# Mutating a minibinder against a flavodoxin-like protein

The target is a flavodoxin-like domain-containing protein from *Companilactobacillus*.

Target sequence: MAKLIIYFSLSGNTKRVAQKIQALTGADIVNLEPKTPYPEGYSNYVPVAQNEFEQQIHPEIKATLPDLNKYDTIYLGYPTWNGRVPMIFYSLFDKYDFSNKTIVPFTTTAGSSVNESMPYVQELAATSKVTDGFRYNNNDTQLKEFIEQLD

Its site includes a loop and helix tip running from Ser9 to Thr14, a helical patch bearing Tyr42, Tyr45, Val46 and Pro47, and segments around Trp81 and Ala110. The binder is a helical protein of 67 residues.

Starting sequence: DPLKNFSDKHKKMIENAIKILKEYGLGGLSDEELIKIVFEVLDEIVKESDSPPNESVFASWLKKKIK

Here is the predicted structure of the unmutated complex.
Amino acid sequence: MAKLIIYFSLSGNTKRVAQKIQALTGADIVNLEPKTPYPEGYSNYVPVAQNEFEQQIHPEIKATLPDLNKYDTIYLGYPTWNGRVPMIFYSLFDKYDFSNKTIVPFTTTAGSSVNESMPYVQELAATSKVTDGFRYNNNDTQLKEFIEQLD
Amino acid sequence: DPLKNFSDKHKKMIENAIKILKEYGLGGLSDEELIKIVFEVLDEIVKESDSPPNESVFASWLKKKIK
């Protein structure tokens, strides 16, 4: 069974982690993008992201996934926004059925633990098997060990 | 009001950052200049991490930056 990486990245940090996982696993990779890009800079994008959460806006996405029946394991990569998964992932789960998939969360943060966002990943992916998540902290050995324990 | 579009949590973090700047000797700058510095550091953090910091992480970054 093939593995798929789906990630969203604002400034490229989560993208770099997704590419490291691809190199370790041979997984197919998809960049989850909103139809309307987030504006650059803290003062510009944070209010947009806050409004999405406060109004429960599921932003339109432009990514098209491959046939999910080919994959049993989905690596789900995200920056932690306001302690949780960004709203764009709700749009992803609206459009595609991840039931009975194994979801492997990986996140980037400015300093917080993966545990901060994990309850919201578990809520989003309630019909999936969600593994322990991983926060990348510039330690490729820990990333490799995390990936290897999943096999 | 440059903070009008932020949640109370983000406003509190930014206001605390301004307080820290004043305590570390930048109290002679205008509020506009202090806010500009705060947002420049926040932009740097977001660029490196894809994520905004929480209050304690930001306070640590700020103190290291202005040492």
């Amino acid at each position: 069974m093939a593995k798929l990486i789906i990630y969203f990245s604002l400034s490229g940090n989560t993208k770099r982690v997704a590419q490291k996982i691809q190199a370790l696993t041979g997984a197919d990779i998809v960049n989850l993008e909103p139809k309307t890009p987030y504006p650059e800079g803290y003062s510009n994008y944070v209010p947009v992201a806050q409004n999405e959460f406060e109004q429960q806006i599921h932003p339109e996405i432009k990514a098209t996934l491959p046939d999910l029946n080919k994959y049993d394991t989905i690596y789900l990569g995200y920056p932690t926004w306001n302690g949780r998964v960004p709203m764009i992932f709700y749009s992803l789960f609206d459009k595609y059925d991840f039931s009975n998939k194994t979801i492997v969360p990986f996140t980037t943060t400015a300093g917080s633990s993966v545990n901060e966002s994990m309850p919201y990943v578990q809520e989003l992916a309630a019909t999936s098997k969600v593994t322990d998540g991983f926060r990348y902290n510039n330690n490729d050995t820990q990333l490799k060990e995390f990936i290897e324990q999943l096999d | 009001d440059p903070l009008k579009n932020f949640s109370d949590k983000h406003k509190k973090m930014i206001e605390n950052a301004i307080k820290i700047l004043k305590e570390y000797g930048l109290g002679g700058l205008s509020d506009e200049e202090l806010i500009k510095i705060v947002f420049e550091v926040l932009d740097e953090i977001v660029k490196e991490s894809d994520s905004p910091p929480n209050e304690s992480v930001f306070a640590s970054w700020l103190k290291k930056k202005i040492k």

All structures and effects on binding described here are computed, not measured. Each variant is built on and compared with the baseline, the best design so far, and its mutations are kept only if it becomes the new baseline.

## Lys9Leu + Phe39Met + Leu42Trp

Binder Lys9 has no lasting target contact. Binder Phe39 and Leu42 rest against target Tyr42, and Phe39 also meets target Ser43. Here the three mutations sharply lower predicted binding. No reliable bound arrangement emerges, so contacts cannot show which is responsible.

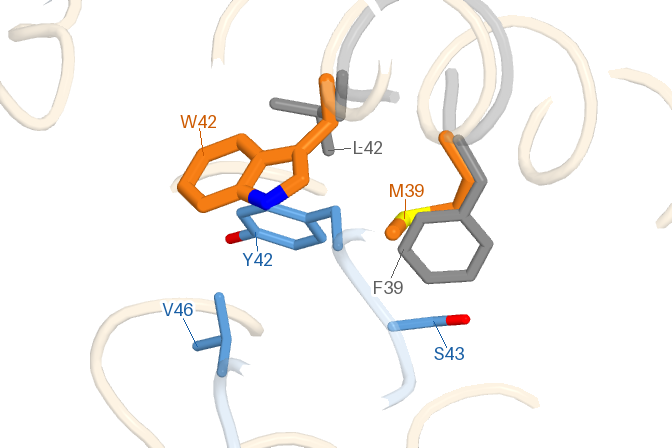
Phe39Met and Leu42Trp are overlaid on the earlier pose near target Tyr42, Ser43 and Val46, with old side chains gray, new ones orange and target residues blue. Throughout, dashed lines are the polar contacts of just the one model drawn; the text goes by what most predictions agree on, which may be fewer bonds.

## Leu42Phe

Binder Leu42, against target Tyr42, now changes alone. The predicted outcome for engagement of the target is a loss. Phenylalanine still meets the tyrosine, but binder His10 loses its hold on it, suggesting that extra bulk disturbs the neighbors.

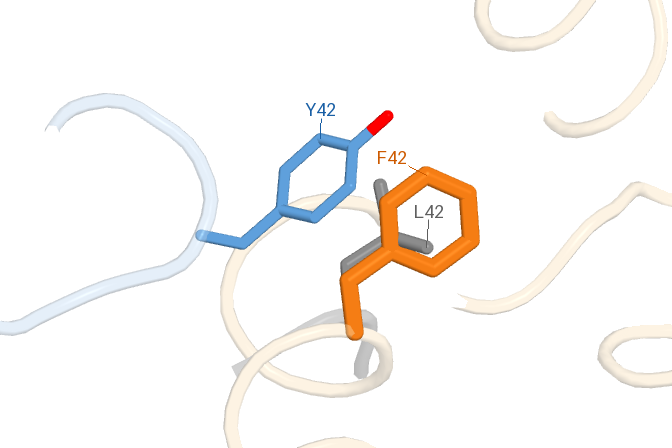
Leu42Phe is shown beside target Tyr42.

## Phe39Arg + Lys47Arg

Binder Phe39 lies against target Tyr42 and Ser43, while the backbone of binder Lys47 hydrogen-bonds to target Ser11. Swapping in two arginines is expected to leave a much weaker binder. Both only graze the target, and binder His10 and Met13 lose target Tyr42. Charge may suit this aromatic patch poorly, though neither mutation is tested alone.

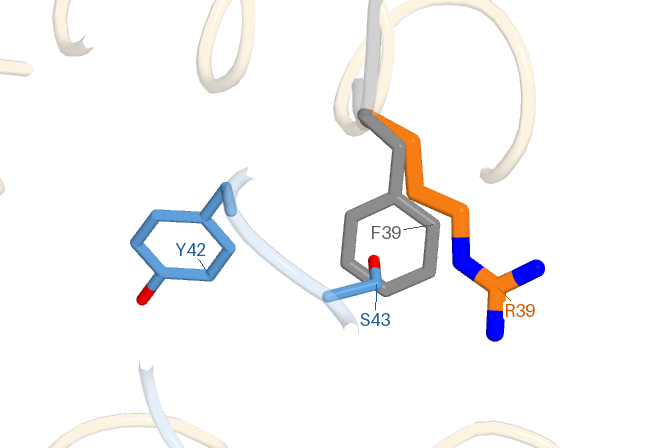
Phe39Arg is shown with target Tyr42 and Ser43.

## Asn5Gly

Binder Asn5, in the opening loop, touches target Pro47. With Asn5Gly, the modelled interaction is essentially undisturbed. Glycine scarcely reaches the proline, so that contact appears dispensable.

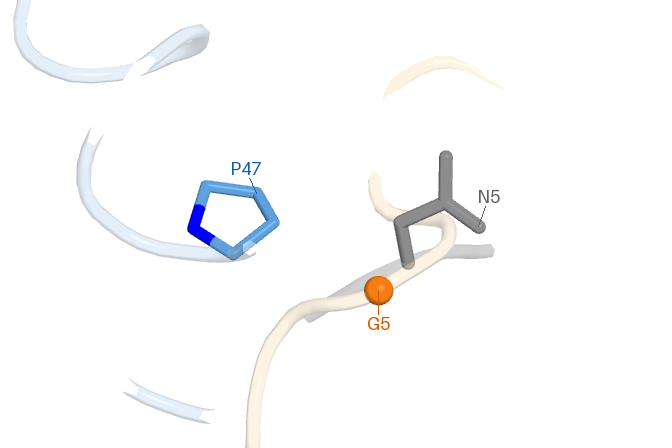
Asn5Gly is shown beside target Pro47.

## Pro53Ala

Binder Pro53, in the loop after the second helix, only brushes target Ala110. Here is what Pro53Ala does: it greatly lowers predicted affinity. The binder can no longer be placed with confidence. So faint a contact cannot explain this, but proline's ring restricts the backbone and may hold the loop in shape.

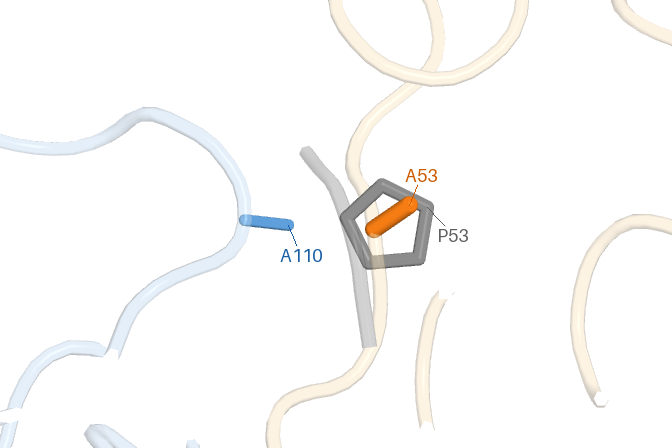
Pro53Ala is shown beside target Ala110.

## Pro53Met

The same proline near target Ala110 becomes a longer, flexible methionine. Introduced into this binder, Pro53Met is a major setback for predicted binding. Again no dependable complex forms. With both short and long replacements failing, backbone geometry is the likelier requirement.

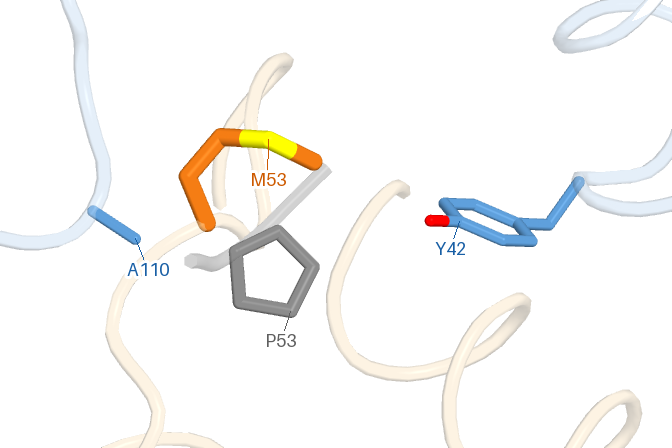
Pro53Met is shown with target Tyr42 and Ala110.

## His10Phe

Binder His10, in the first helix, hydrogen-bonds to target Tyr42 and touches target Val46. Here His10Phe lowers computed binding. The new ring meets target Val46 and Gln50, while both it and binder Met13 lose the tyrosine. A larger, nonpolar ring may fit this spot badly.

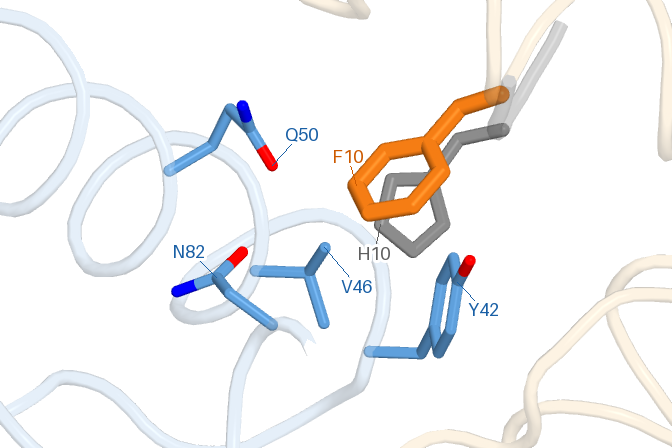
His10Phe is shown with target Tyr42, Val46, Gln50 and Asn82.

## Phe6Asn + Ser49His + Asp50Leu

Binder Phe6 covers the target's helical patch, and binder Ser49 contacts target Thr108 and Ala110. Binder Asp50 hydrogen-bonds throughout the target's Ser9 to Thr14 segment. The predicted outcome for target engagement is a heavy loss, with no trustworthy placement. Leucine cannot reproduce aspartate's side-chain bonds, a plausible cause, although the other mutations may contribute.

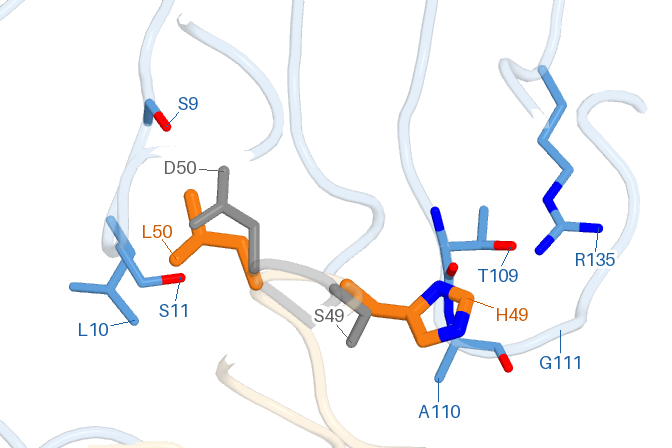
Asp50Leu and Ser49His are overlaid on the earlier pose near target Ser9, Leu10, Ser11 and Ala110.

## Ser51Ala

Binder loop residue Ser51 hydrogen-bonds to the backbone of target Thr80 and Thr108 and touches target Thr109. Swapping in alanine is predicted to give a stronger binder, which becomes the baseline. Alanine keeps the Thr109 contact without the hydroxyl's bonds, and hydrogen bonds to target Ser11 also disappear. The contacts do not readily explain the gain, though a methyl group may be cheaper to bury than a hydroxyl.

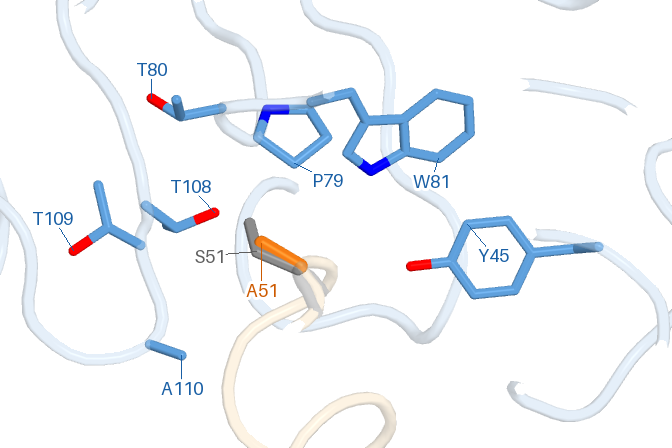
Ser51Ala is shown among target Tyr45, Thr80, Trp81, Thr108 and Thr109.

## Asn5Gly + Ser49Thr

Binder Asn5 touches target Pro47. Binder Ser49, ending the second helix, meets target Ala110 and bonds through its backbone to target Thr108. Under these mutations, the computed interaction is about the same. Threonine adds contact with target Thr109 while glycine withdraws from the proline, changes that may be minor or may cancel.

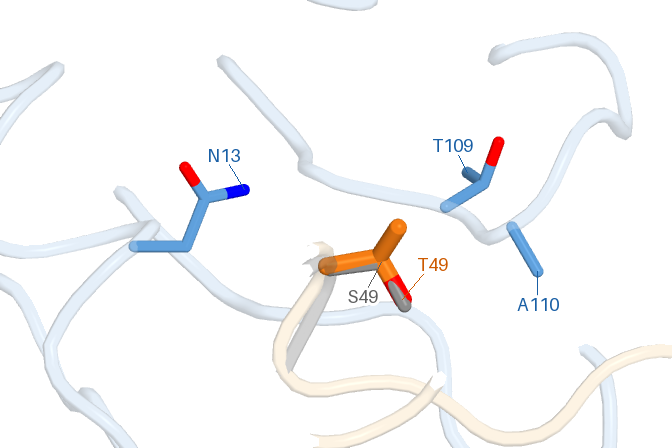
Ser49Thr is shown with target Asn13, Thr109 and Ala110.

## Val46Phe + Asp50Ser

Binder Val46 sits against target Tyr42 and Tyr45, and binder Asp50 grips the target's Ser9 to Thr14 segment. Here is what this pair does: it sharply lowers predicted affinity. The binder shifts, with serine moving to target Thr80, Trp81 and Asn82, and binder Phe6 and Phe39 leaving target Tyr42. Loss of the carboxylate, crowding by the new ring, or both could be responsible.

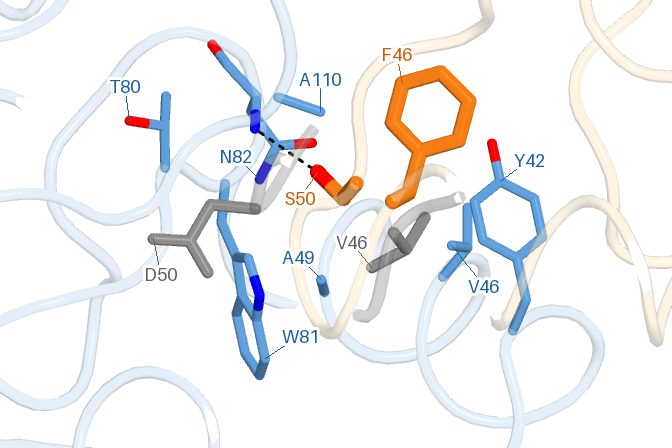
Asp50Ser and Val46Phe are shown near target Tyr42, Thr80, Trp81 and Asn82, with the old binder overlaid on the new pose.

## His10Asp + Ser49Thr

Binder His10 contacts target Tyr42 and Val46, and binder Ser49 contacts target Thr108 and Ala110. Introduced together, these mutations are an improvement for predicted binding, and both enter the baseline.

Aspartate hardly reaches the target, so histidine's hydrogen bond appears unnecessary. Threonine adds contact with target Thr109 and a backbone bond to target Asn13, and the bonds to target Ser11 return. Better seating at that loop may explain the gain. Ser49Thr brings no benefit alongside Asn5Gly, which points to His10Asp or the combination without settling the matter.

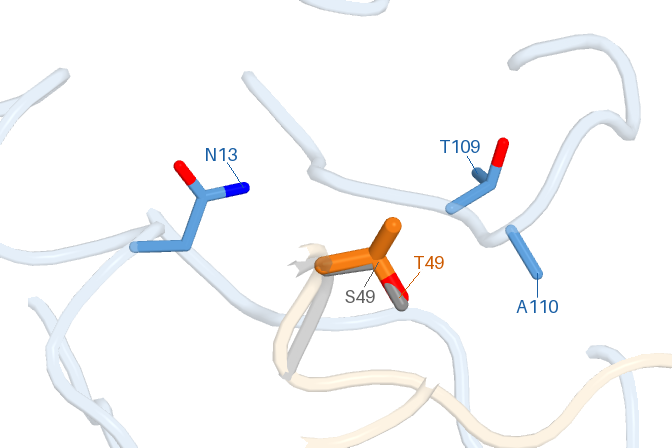
Ser49Thr is shown beside target Asn13, Thr109 and Ala110.

## Asn5Gly + Asn54Lys

Binder Asn5 touches target Pro47, while binder loop residue Asn54 skims target Ser112 and Glu116. Here the mutations keep predicted binding roughly steady. Lysine forms a salt bridge with Glu116, but binder Thr49, Val57 and Trp61 lose nearby contacts, perhaps offsetting it.

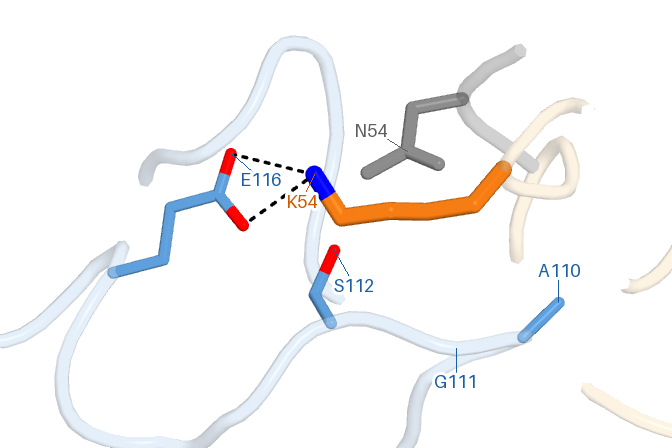
Asn54Lys is shown with target Ala110, Gly111, Ser112 and Glu116.

## Lys11Arg + Leu42Gly + Val46Thr

Binder Lys11 has no stable target contact. Binder Leu42 and Val46 both meet target Tyr42, and the valine also meets target Tyr45. The predicted outcome for engagement is an improvement, and all three mutations join the baseline.

Arginine stays off the interface. Threonine, shaped like valine but carrying a hydroxyl, hydrogen-bonds to target Tyr45 and touches target Leu10. Glycine largely releases target Tyr42, which binder Phe58 now contacts. The new bond and the extra room may both help, but their effects are not separated.

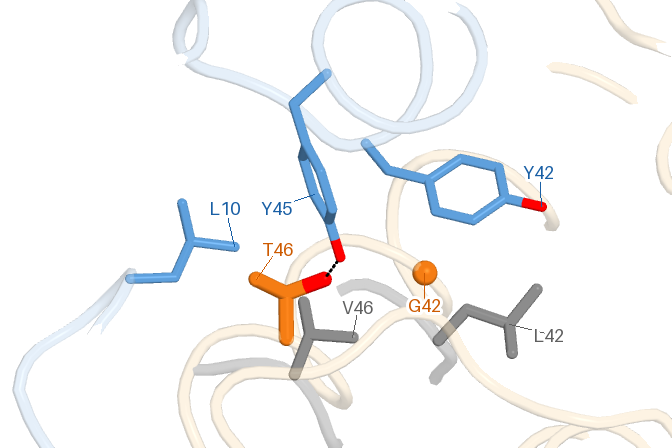
Val46Thr and Leu42Gly are shown with target Leu10, Tyr42 and Tyr45.

## Phe6Leu

Binder Phe6 spans target Tyr42, Ser43, Val46 and Pro47. Due to Phe6Leu, the modelled interaction is severely undermined. Leucine retains only the proline, suggesting that the patch needs the breadth of an aromatic ring as well as hydrophobicity.

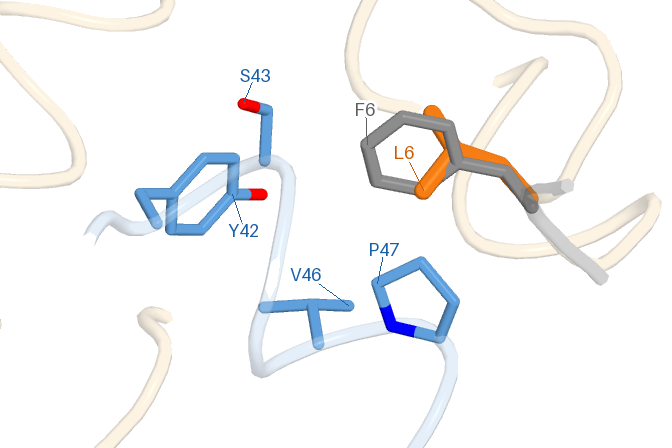
Phe6Leu is shown with target Tyr42, Ser43, Val46 and Pro47.

## Glu48Gly

Binder Glu48, late in the second helix, hydrogen-bonds through its backbone to target Asn13. Here is what Glu48Gly does: it leaves predicted affinity about unchanged. Glycine makes the same bond, so the side chain probably adds little.

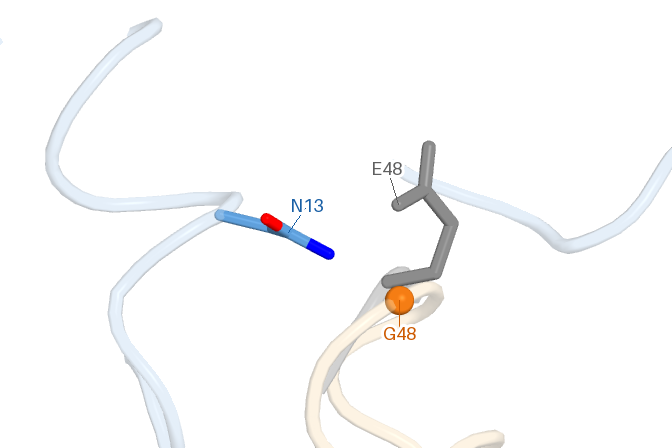
Glu48Gly is shown beside target Asn13.

## Asp50Gln + Ala51Tyr

Binder Asp50 bonds to target hydroxyls and to the backbone of target Ser11 through Thr14. The backbone of binder Ala51 bonds to target Tyr45. Introduced into this binder, the pair is a large setback for predicted binding. Glutamine still reaches target Ser9 and Thr14 but loses that run of backbone bonds, while tyrosine contacts target Val46, Gln50 and Trp81. A longer, neutral amide probably suits the pocket less well, and tyrosine's bulk may add strain.

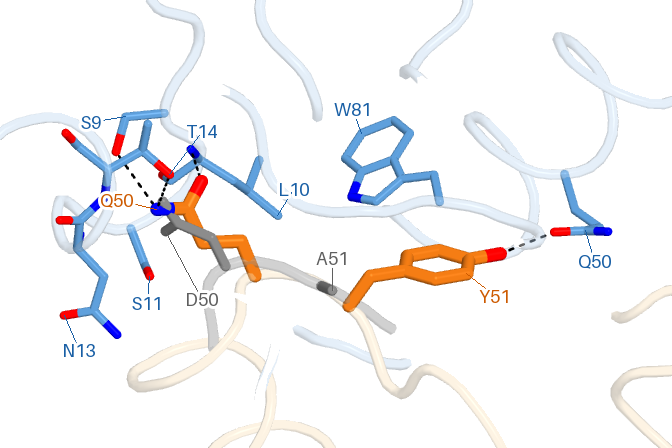
Asp50Gln and Ala51Tyr are shown with target Ser9, Ser11, Thr14, Gln50 and Trp81.

## The final design and the target's preferences

The best design carries His10Asp + Lys11Arg + Leu42Gly + Val46Thr + Ser49Thr + Ser51Ala. It is predicted to bind far better than the starting design, with a confidently modelled interface.

Final sequence: DPLKNFSDKDRKMIENAIKILKEYGLGGLSDEELIKIVFEVGDEITKETDAPPNESVFASWLKKKIK

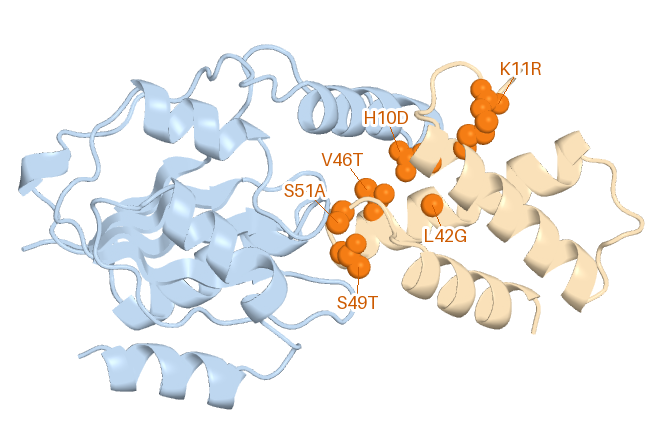
The final complex shows the target in pale blue and the binder in pale orange, with side chains that differ from the start as orange spheres.

The predictions favor aspartate at binder position 50, where the target's hydroxyls and backbone amides can surround a carboxylate. Every variant replacing it fares far worse, although each also carries other mutations. In the same binder loop, they favor a small alanine at 51 and a rigid proline at 53.

Against the target's helical patch, they favor binder Phe6 and, less certainly, Phe39. Threonines at binder positions 46 and 49, glycine at 42 and aspartate at 10 succeed as parts of combinations, while the side chains at 5 and 48 appear to matter little. The changes to avoid are bulky rings at binder positions 10 and 42, a smaller side chain at 6, and the loss of Asp50 or Pro53.